A tyrosine closes the target chain, lying in a loop at the edge of a largely helical site where lysines and acidic residues are interspersed with leucines. The target is an HTH cro/C1-type domain-containing protein from Flavobacterium, and the binder is a nanobody. Every structure and binding outcome here comes from computation, and nothing has been measured.

Target sequence: MEKSKEELDKEILLVAEKIKALRVKAGYTSYETFAFTNDINRVQYYRIEKGQNITLKTLIKVLKIHNLTLEEFFKDLQSY

Starting nanobody, numbered sequentially along the chain: QVQLVESGGGLVQAGGSLRLSCAASGSDISIVLAGWYRQAPGKQREVVATSIGDEGTTYADSVKGRFTISRDNDKNTVDLQMNNLKPEDTADYYCRALLLSEDTRFSSYWGQGTQVTVSS

Predicted structure:
Amino acid sequence: MEKSKEELDKEILLVAEKIKALRVKAGYTSYETFAFTNDINRVQYYRIEKGQNITLKTLIKVLKIHNLTLEEFFKDLQSY
Amino acid sequence: QVQLVESGGGLVQAGGSLRLSCAASGSDISIVLAGWYRQAPGKQREVVATSIGDEGTTYADSVKGRFTISRDNDKNTVDLQMNNLKPEDTADYYCRALLLSEDTRFSSYWGQGTQVTVSS
Repeated sequence: MEKSKEELDKEILLVAEKIKALRVKAGYTSYETFAFTNDINRVQYYRIEKGQNITLKTLIKVLKIHNLTLEEFFKDLQSY
Repeated sequence: QVQLVESGGGLVQAGGSLRLSCAASGSDISIVLAGWYRQAPGKQREVVATSIGDEGTTYADSVKGRFTISRDNDKNTVDLQMNNLKPEDTADYYCRALLLSEDTRFSSYWGQGTQVTVSS
């Protein structure tokens, strides 16, 4: 089913917010500290959390930091 | 077990205001996405407002300028302030949220609903 640009941007924003939630749950209130600790470029990581459209490779890298698979990250796929 | 509990519904005259509140119960949870939905008798459930992060707020056209969704992540609540209510706003209102639990699992939940009746 074809989706509008607005719907696609909303889904990407949801991915970004889930990534941010994982960082906060892990005890990092600062995205800079998280990026430094995990050897990620600070500006790149900020953009990831702000809804940049990222590659699957980048997503998998971030999820491995949190010990999550793609399946676990997307387990509750539901329309909003 | 996680539950979403709505409150704040009731009977109000047209032009009035109500504030709905949705509390997420559970140990060490985070709200990632939240929304308010409504269902009027004989109609399909429709989205009223959604909140994703700080800037991802959307509203149905019929409520823009009258309703405001807000979140308090410290209290794990999602509120809907409804101003200038109209009879067509009469419906059961439902909270829905995507939560991140302590064990790093994402799960989506519905509340049981709260009735709003707007008399003319």

At the start, binder CDR1 touches target Lys25, Glu17, Lys18, Leu14 and Tyr80. CDR2 meets the helical stretch from Lys10 to Glu17, while CDR3 covers Lys18 to Lys25 and reaches Phe73, Asp76 and Gln78. All substitutions are in the binder, and each round is compared with the working design, the best so far.

In round 1, scoring p.Val32Phe + p.Leu100Phe + p.Thr104Val suggests far poorer binding. Beforehand, CDR1 Val32 rests on target Glu17 and Lys18, CDR3 Leu100 on Ala21, Leu22 and Lys25, and Thr104 only grazes the surface. The variant has no reliable pose, so its contacts are unknown. The added rings may crowd the helix, but no single substitution can be blamed.

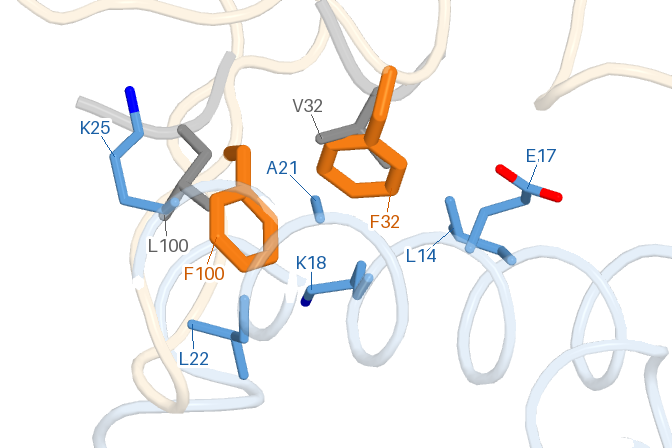
p.Val32Phe and p.Leu100Phe laid onto the earlier pose near target Glu17, Lys18, Leu22 and Lys25, with old side chains gray, new ones orange and target residues blue. Throughout, dashed lines are the polar contacts of just the one model drawn; the description keeps to bonds found in a majority of the models.

In round 2, p.Ser30Ile is predicted to intensify engagement of the target. This CDR1 position trades a hydrogen bond to target Lys25 for packing against Ala21, Val24 and Lys25. Covering that nonpolar patch is probably worth more than an exposed hydrogen bond. Binder Leu98 also gains contact with Asp76, and binder Ser108 a hydrogen bond to Tyr80. Ile30 joins the working design.

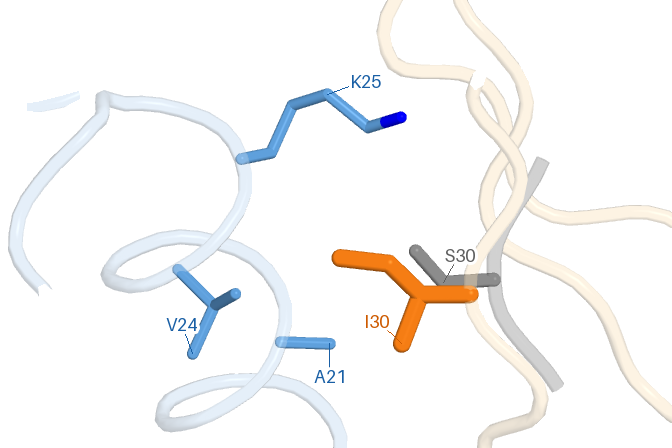
p.Ser30Ile beside target Ala21, Val24 and Lys25.

In round 3, the p.Leu33Phe variant probably binds more strongly, according to the prediction. CDR1 Leu33 touches target Leu14 and Tyr80, whereas Phe33 packs on Tyr80 alone and binder Leu98 takes up Leu14. An aromatic partner plausibly suits the tyrosine, enough to offset the loss of its hydrogen bond with binder Ser108. Phe33 is kept.

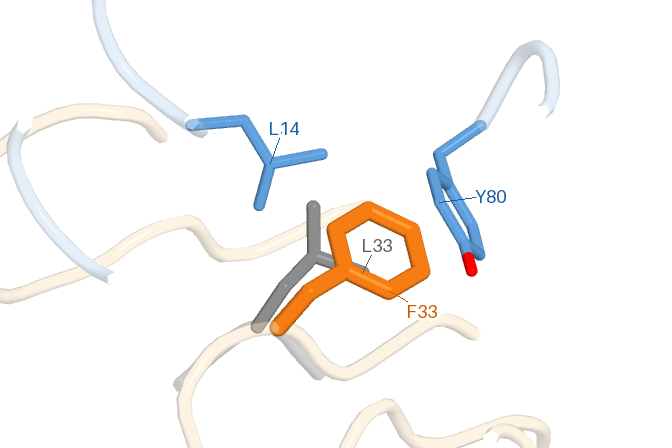
p.Leu33Phe with target Leu14 and Tyr80.

In round 4, p.Glu55Arg may leave the binder about equal to the working design in predicted potency. CDR2 Glu55 has no lasting contact. The arginine forms a salt bridge with target Glu17 but also approaches the positive Lys50, and binder Leu98 loses Leu14. These effects may cancel, and the substitution is not adopted here.

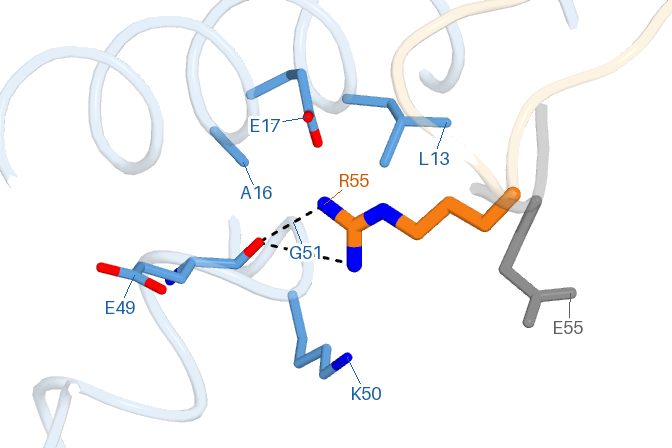
p.Glu55Arg near target Glu17, Glu49 and Lys50.

In round 5, p.Ile29Glu + p.Arg96Leu + p.Glu102Asp presumably makes the binder far inferior in modelled binding. CDR3 Arg96 hydrogen-bonds to target Gln78 and packs against it and Tyr80, while binder Ile29 and Glu102 only brush Lys25. No dependable pose emerges for the variant. Leucine cannot supply the arginine's hydrogen bond, and a charge at 29 might disturb CDR1, but these possibilities are not separated.

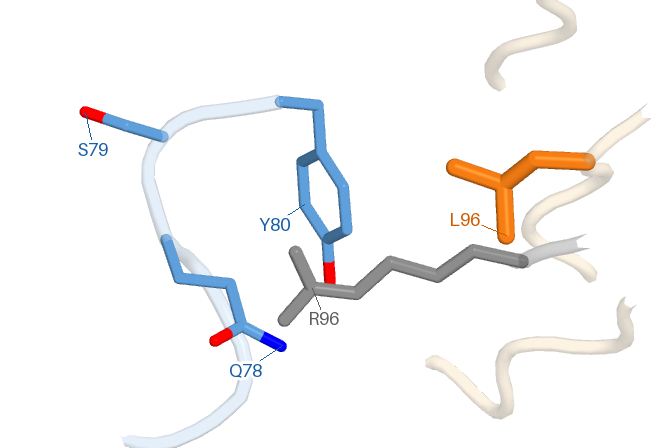
p.Arg96Leu near target Gln78, Ser79 and Tyr80.

In round 6, scoring p.Thr50Ile + p.Phe106Leu + p.Ser108Ala suggests much poorer binding. CDR3 Phe106 lies against target Lys18, Leu22 and Phe73. Leucine keeps Lys18 but shifts from the other two to Asp76 and Leu77. CDR2 Ile50 now packs on Tyr80, and position 108 stays marginal. Elsewhere, binder Asp54 gains a salt bridge to Lys50, while binder Ile52, Arg96 and Leu98 each lose packing. Removing the ring from its hydrophobic seat is a plausible cause, though it is not isolated.

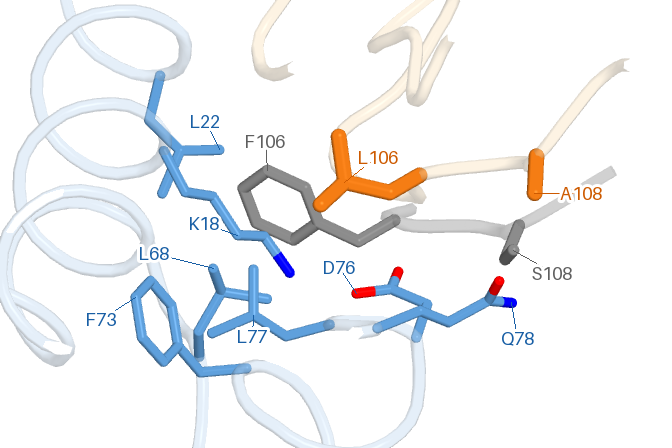
p.Phe106Leu and p.Ser108Ala with target Lys18, Leu22, Phe73, Asp76 and Gln78.

In round 7, p.Leu98Arg is predicted to make engagement wane sharply. CDR3 Leu98 sits against target Leu14, Lys18 and Asp76, and the arginine variant cannot be placed with confidence. Although Asp76 might seem an inviting partner, a long positive side chain beside Lys18 probably brings repulsion and crowding.

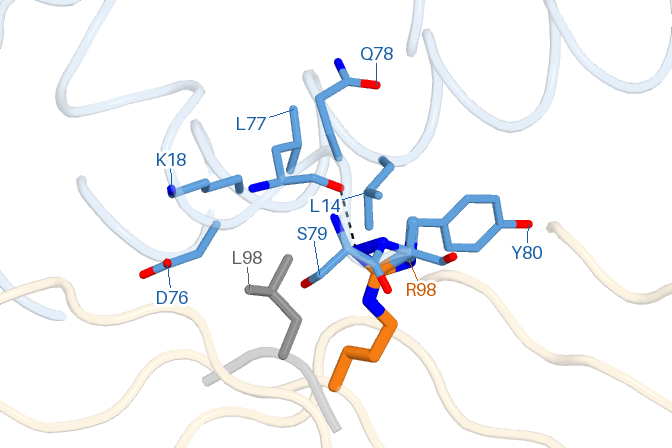
p.Leu98Arg near target Leu14, Lys18 and Asp76.

In round 8, the p.Glu55Arg + p.Leu98Glu + p.Ser101Thr variant is expected to bind more strongly. Glu98 gives up target Leu14 and Asp76 but keeps its packing on Lys18 and adds a salt bridge to it. Arg55 now lies along Leu13, Ala16 and Glu17, pairing with Glu17 and hydrogen-bonding to the Glu49 backbone. CDR3 position 101 loses its backbone hydrogen bond to Lys25, while binder Arg105 gains a salt bridge to Glu72.

Since Arg55 alone makes little difference, the gain seems to need its companions. An acid facing Lys18 would fit the opposite result with arginine at 98, but the credit belongs to the set. All three substitutions are carried forward.

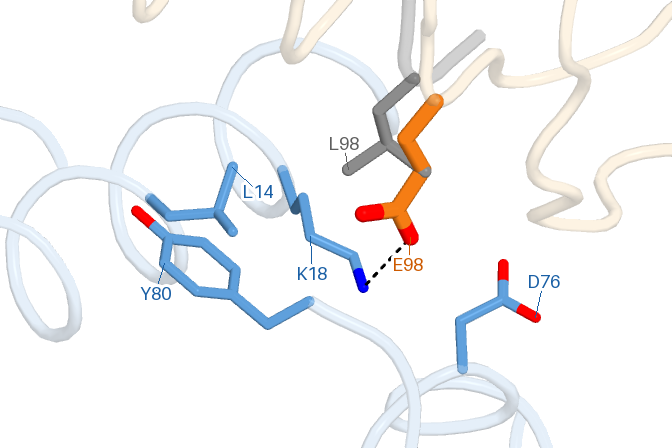
p.Leu98Glu with target Leu14, Lys18, Asp76 and Tyr80.

In round 9, p.Glu98Leu + p.Thr101Ser + p.Ser107Ala may render the binder less potent in the prediction. Leu98 touches target Lys18 and Asp76 but cannot form the salt bridge. Position 101 still just skims Lys25, and position 107 loses its faint contact with Asp76. Binder Arg55 also gives up packing on Ala16 and Glu17 and nears Lys50. This supports a role for Glu98, again without isolating it.

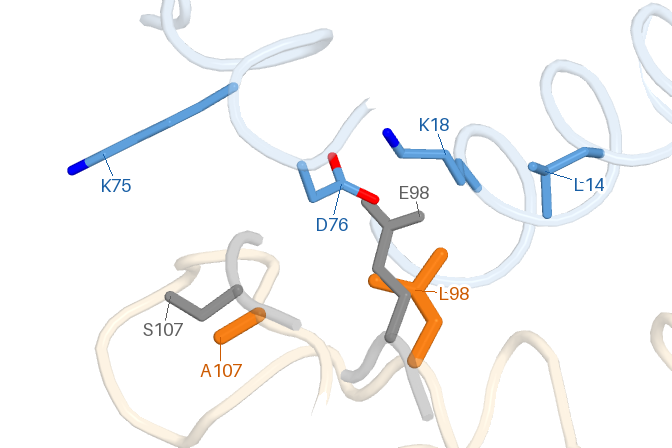
p.Glu98Leu and p.Ser107Ala near target Leu14, Lys18, Lys75 and Asp76.

In round 10, p.Ser108Arg presumably makes the binder inferior in computed binding. CDR3 Ser108 packs on target Asp76 and hydrogen-bonds to it through the backbone. Arginine keeps the packing and bonds to the backbone of Asp76 and Gln78. However, binder Arg105 ends up near the like-charged Lys75, and binder Val32 and Arg55 lose packing on Glu17 and Ala16, respectively. The larger residue may win local contacts at the expense of the overall fit.

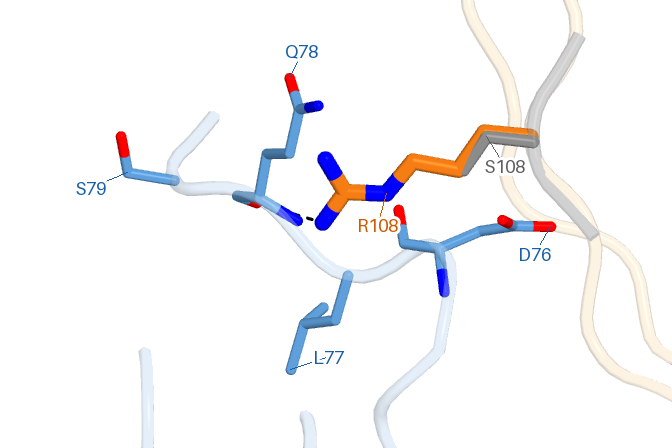
p.Ser108Arg beside target Asp76, Leu77 and Gln78.

In round 11, scoring p.Thr104Val suggests essentially unchanged binding. Either residue at this CDR3 position only grazes target Leu22, Lys25 and Leu68, so exchanging a hydroxyl for a methyl probably matters little. This points toward the phenylalanines as the trouble in round 1. Thr104 stays.

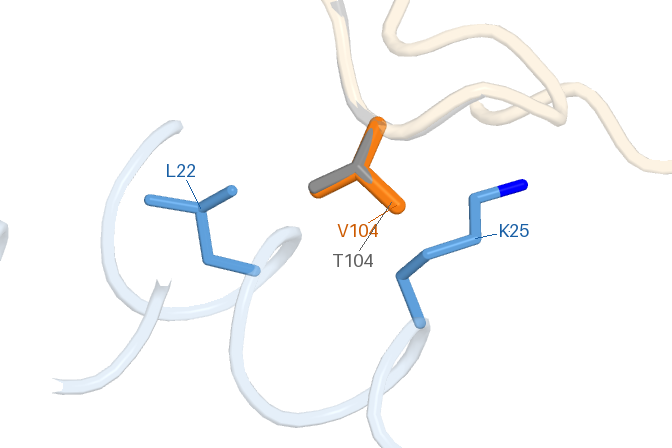
p.Thr104Val near target Leu22 and Lys25.

In round 12, with p.Ile52Val, modelled engagement of the target wanes. CDR2 Ile52 packs on target Lys10, Leu14 and Glu17. Valine keeps these and adds Leu13, but nearby binder Arg55 loses its packing on Ala16 and Glu17 and its salt bridge. The extra carbon of isoleucine may help hold the loop where the arginine can engage.

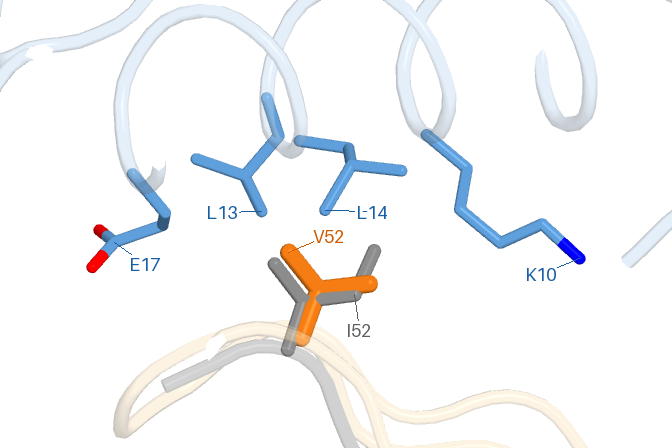
p.Ile52Val against target Lys10, Leu13, Leu14 and Glu17.

In round 13, the p.Arg55Gln + p.Thr58Asp + p.Leu100Trp variant is predicted to bind far less strongly. Gln55 retains none of the arginine's contacts. CDR2 Asp58 adds a salt bridge to target Lys10, which threonine only packs against, but approaches the negative Glu6. Trp100 keeps Leu22 and Lys25 while trading Ala21 for Leu68, and binder Asp28 loses its salt bridge to Lys25. Both ends of the interface are disturbed, and any of the substitutions could contribute.

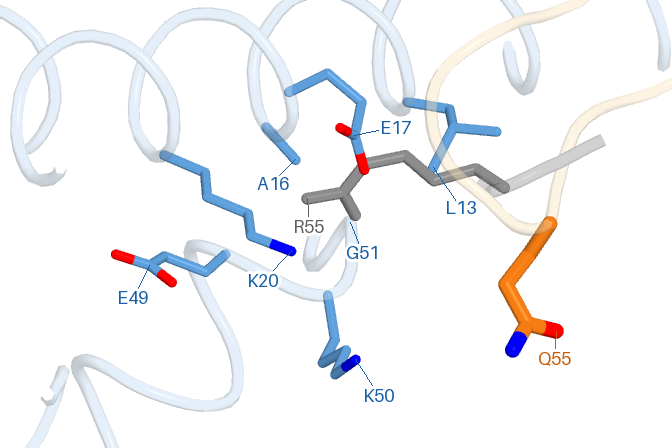
p.Arg55Gln near target Leu13, Ala16, Glu17 and Glu49.

In round 14, p.Leu100Val may render the binder less potent, as modelled. Leucine spans target Ala21, Leu22 and Lys25, whereas valine touches only Lys25, apparently too short to cover the nonpolar patch. With both aromatic replacements also appearing in much poorer combinations, leucine looks well sized for this spot.

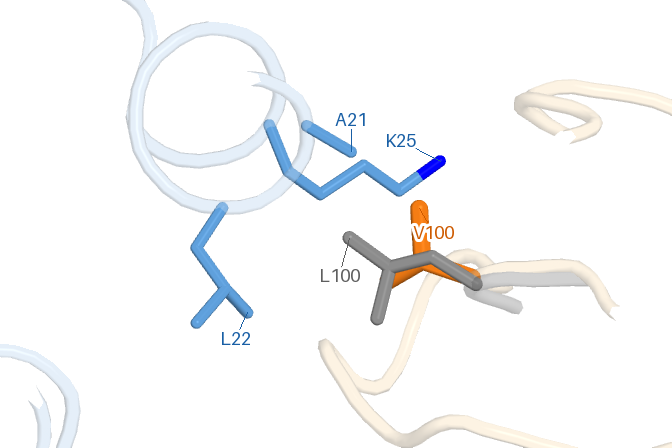
p.Leu100Val with target Ala21, Leu22 and Lys25.

In round 15, p.Phe106Glu presumably makes the binder far inferior in predicted binding. The ring's packing on target Lys18, Leu22 and Phe73 is removed, and no trustworthy pose results. A carboxylate is probably costly against Leu22 and Phe73, even with a lysine close by. Here the importance of position 106 shows in isolation.

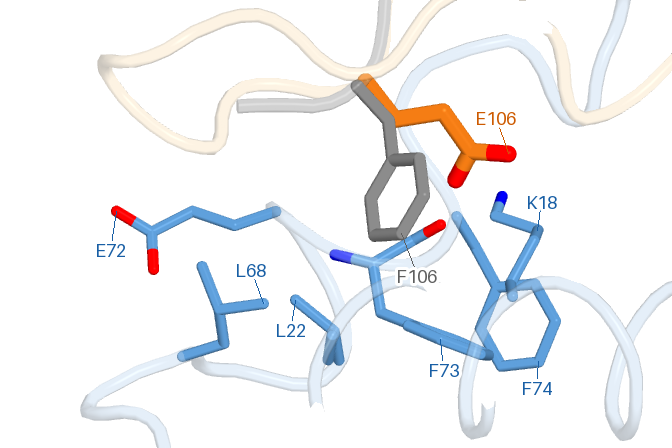
p.Phe106Glu laid onto the earlier pose near target Lys18, Leu22, Glu72 and Phe73.

In round 16, scoring p.Thr101Gln suggests poorer binding. Both residues make only glancing contact with target Lys25, so local contacts do not explain the result. Binder Arg105 loses its salt bridge to Glu72, and binder Arg55 its packing on Ala16 and Glu17, which hints at an indirect effect through the shape of CDR3.

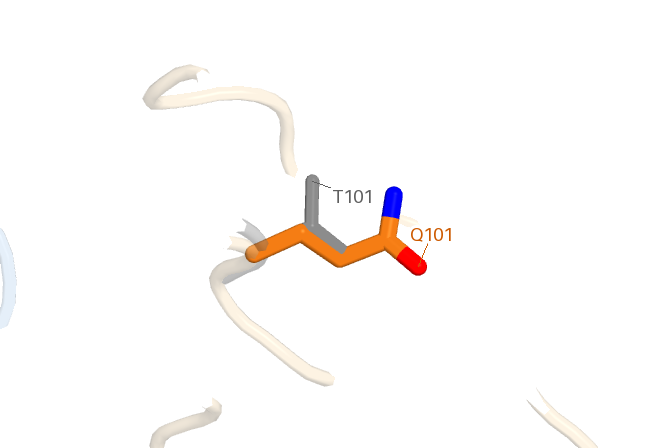
p.Thr101Gln, with no target residue close enough to be drawn.

The best design overall is the one from round 8, carrying p.Ser30Ile + p.Leu33Phe + p.Glu55Arg + p.Leu98Glu + p.Ser101Thr. It is predicted to bind far better than the starting nanobody, and its interface is modelled with confidence.

Final sequence: QVQLVESGGGLVQAGGSLRLSCAASGSDIIIVFAGWYRQAPGKQREVVATSIGDRGTTYADSVKGRFTISRDNDKNTVDLQMNNLKPEDTADYYCRAELLTEDTRFSSYWGQGTQVTVSS

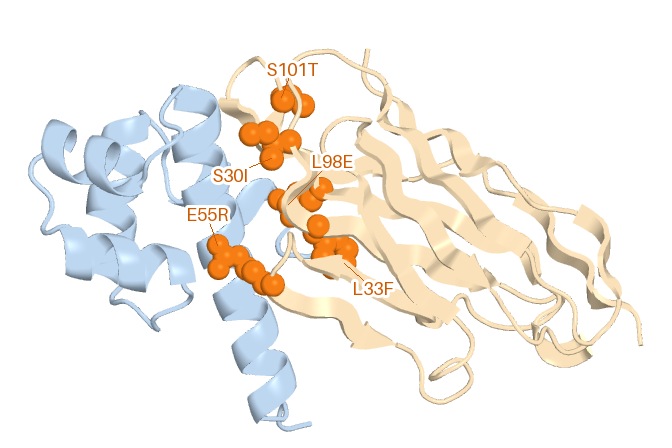
The whole final complex, with the target pale blue, the binder pale orange and the side chains that differ from the start as orange spheres.

Against this target, the predictions favor closely fitted hydrophobic side chains: binder Phe106 on target Lys18, Leu22 and Phe73, Leu100 on Ala21 and Leu22, Ile30 on Ala21 and Val24, Phe33 on Tyr80, and Ile52 on Lys10, Leu14 and Glu17. Around these they favor complementary charges, with binder Glu98 facing target Lys18 and Arg55 facing Glu17, a pair supported only in combination and alongside Thr101. Binder Asp28 and Arg105 also pair with target Lys25 and Glu72, though neither is varied. Position 104 accepts threonine or valine.

The predictions disfavor a positive charge at binder position 98, an acid at 106, shortening 52 or 100, and long side chains at 101 or 108. Aromatics at 32 or 100 and the removal of Arg96 are suspect, on evidence from combined substitutions only. A new salt bridge or hydrogen bond is best judged by its surroundings, including nearby like charges and any packing lost elsewhere.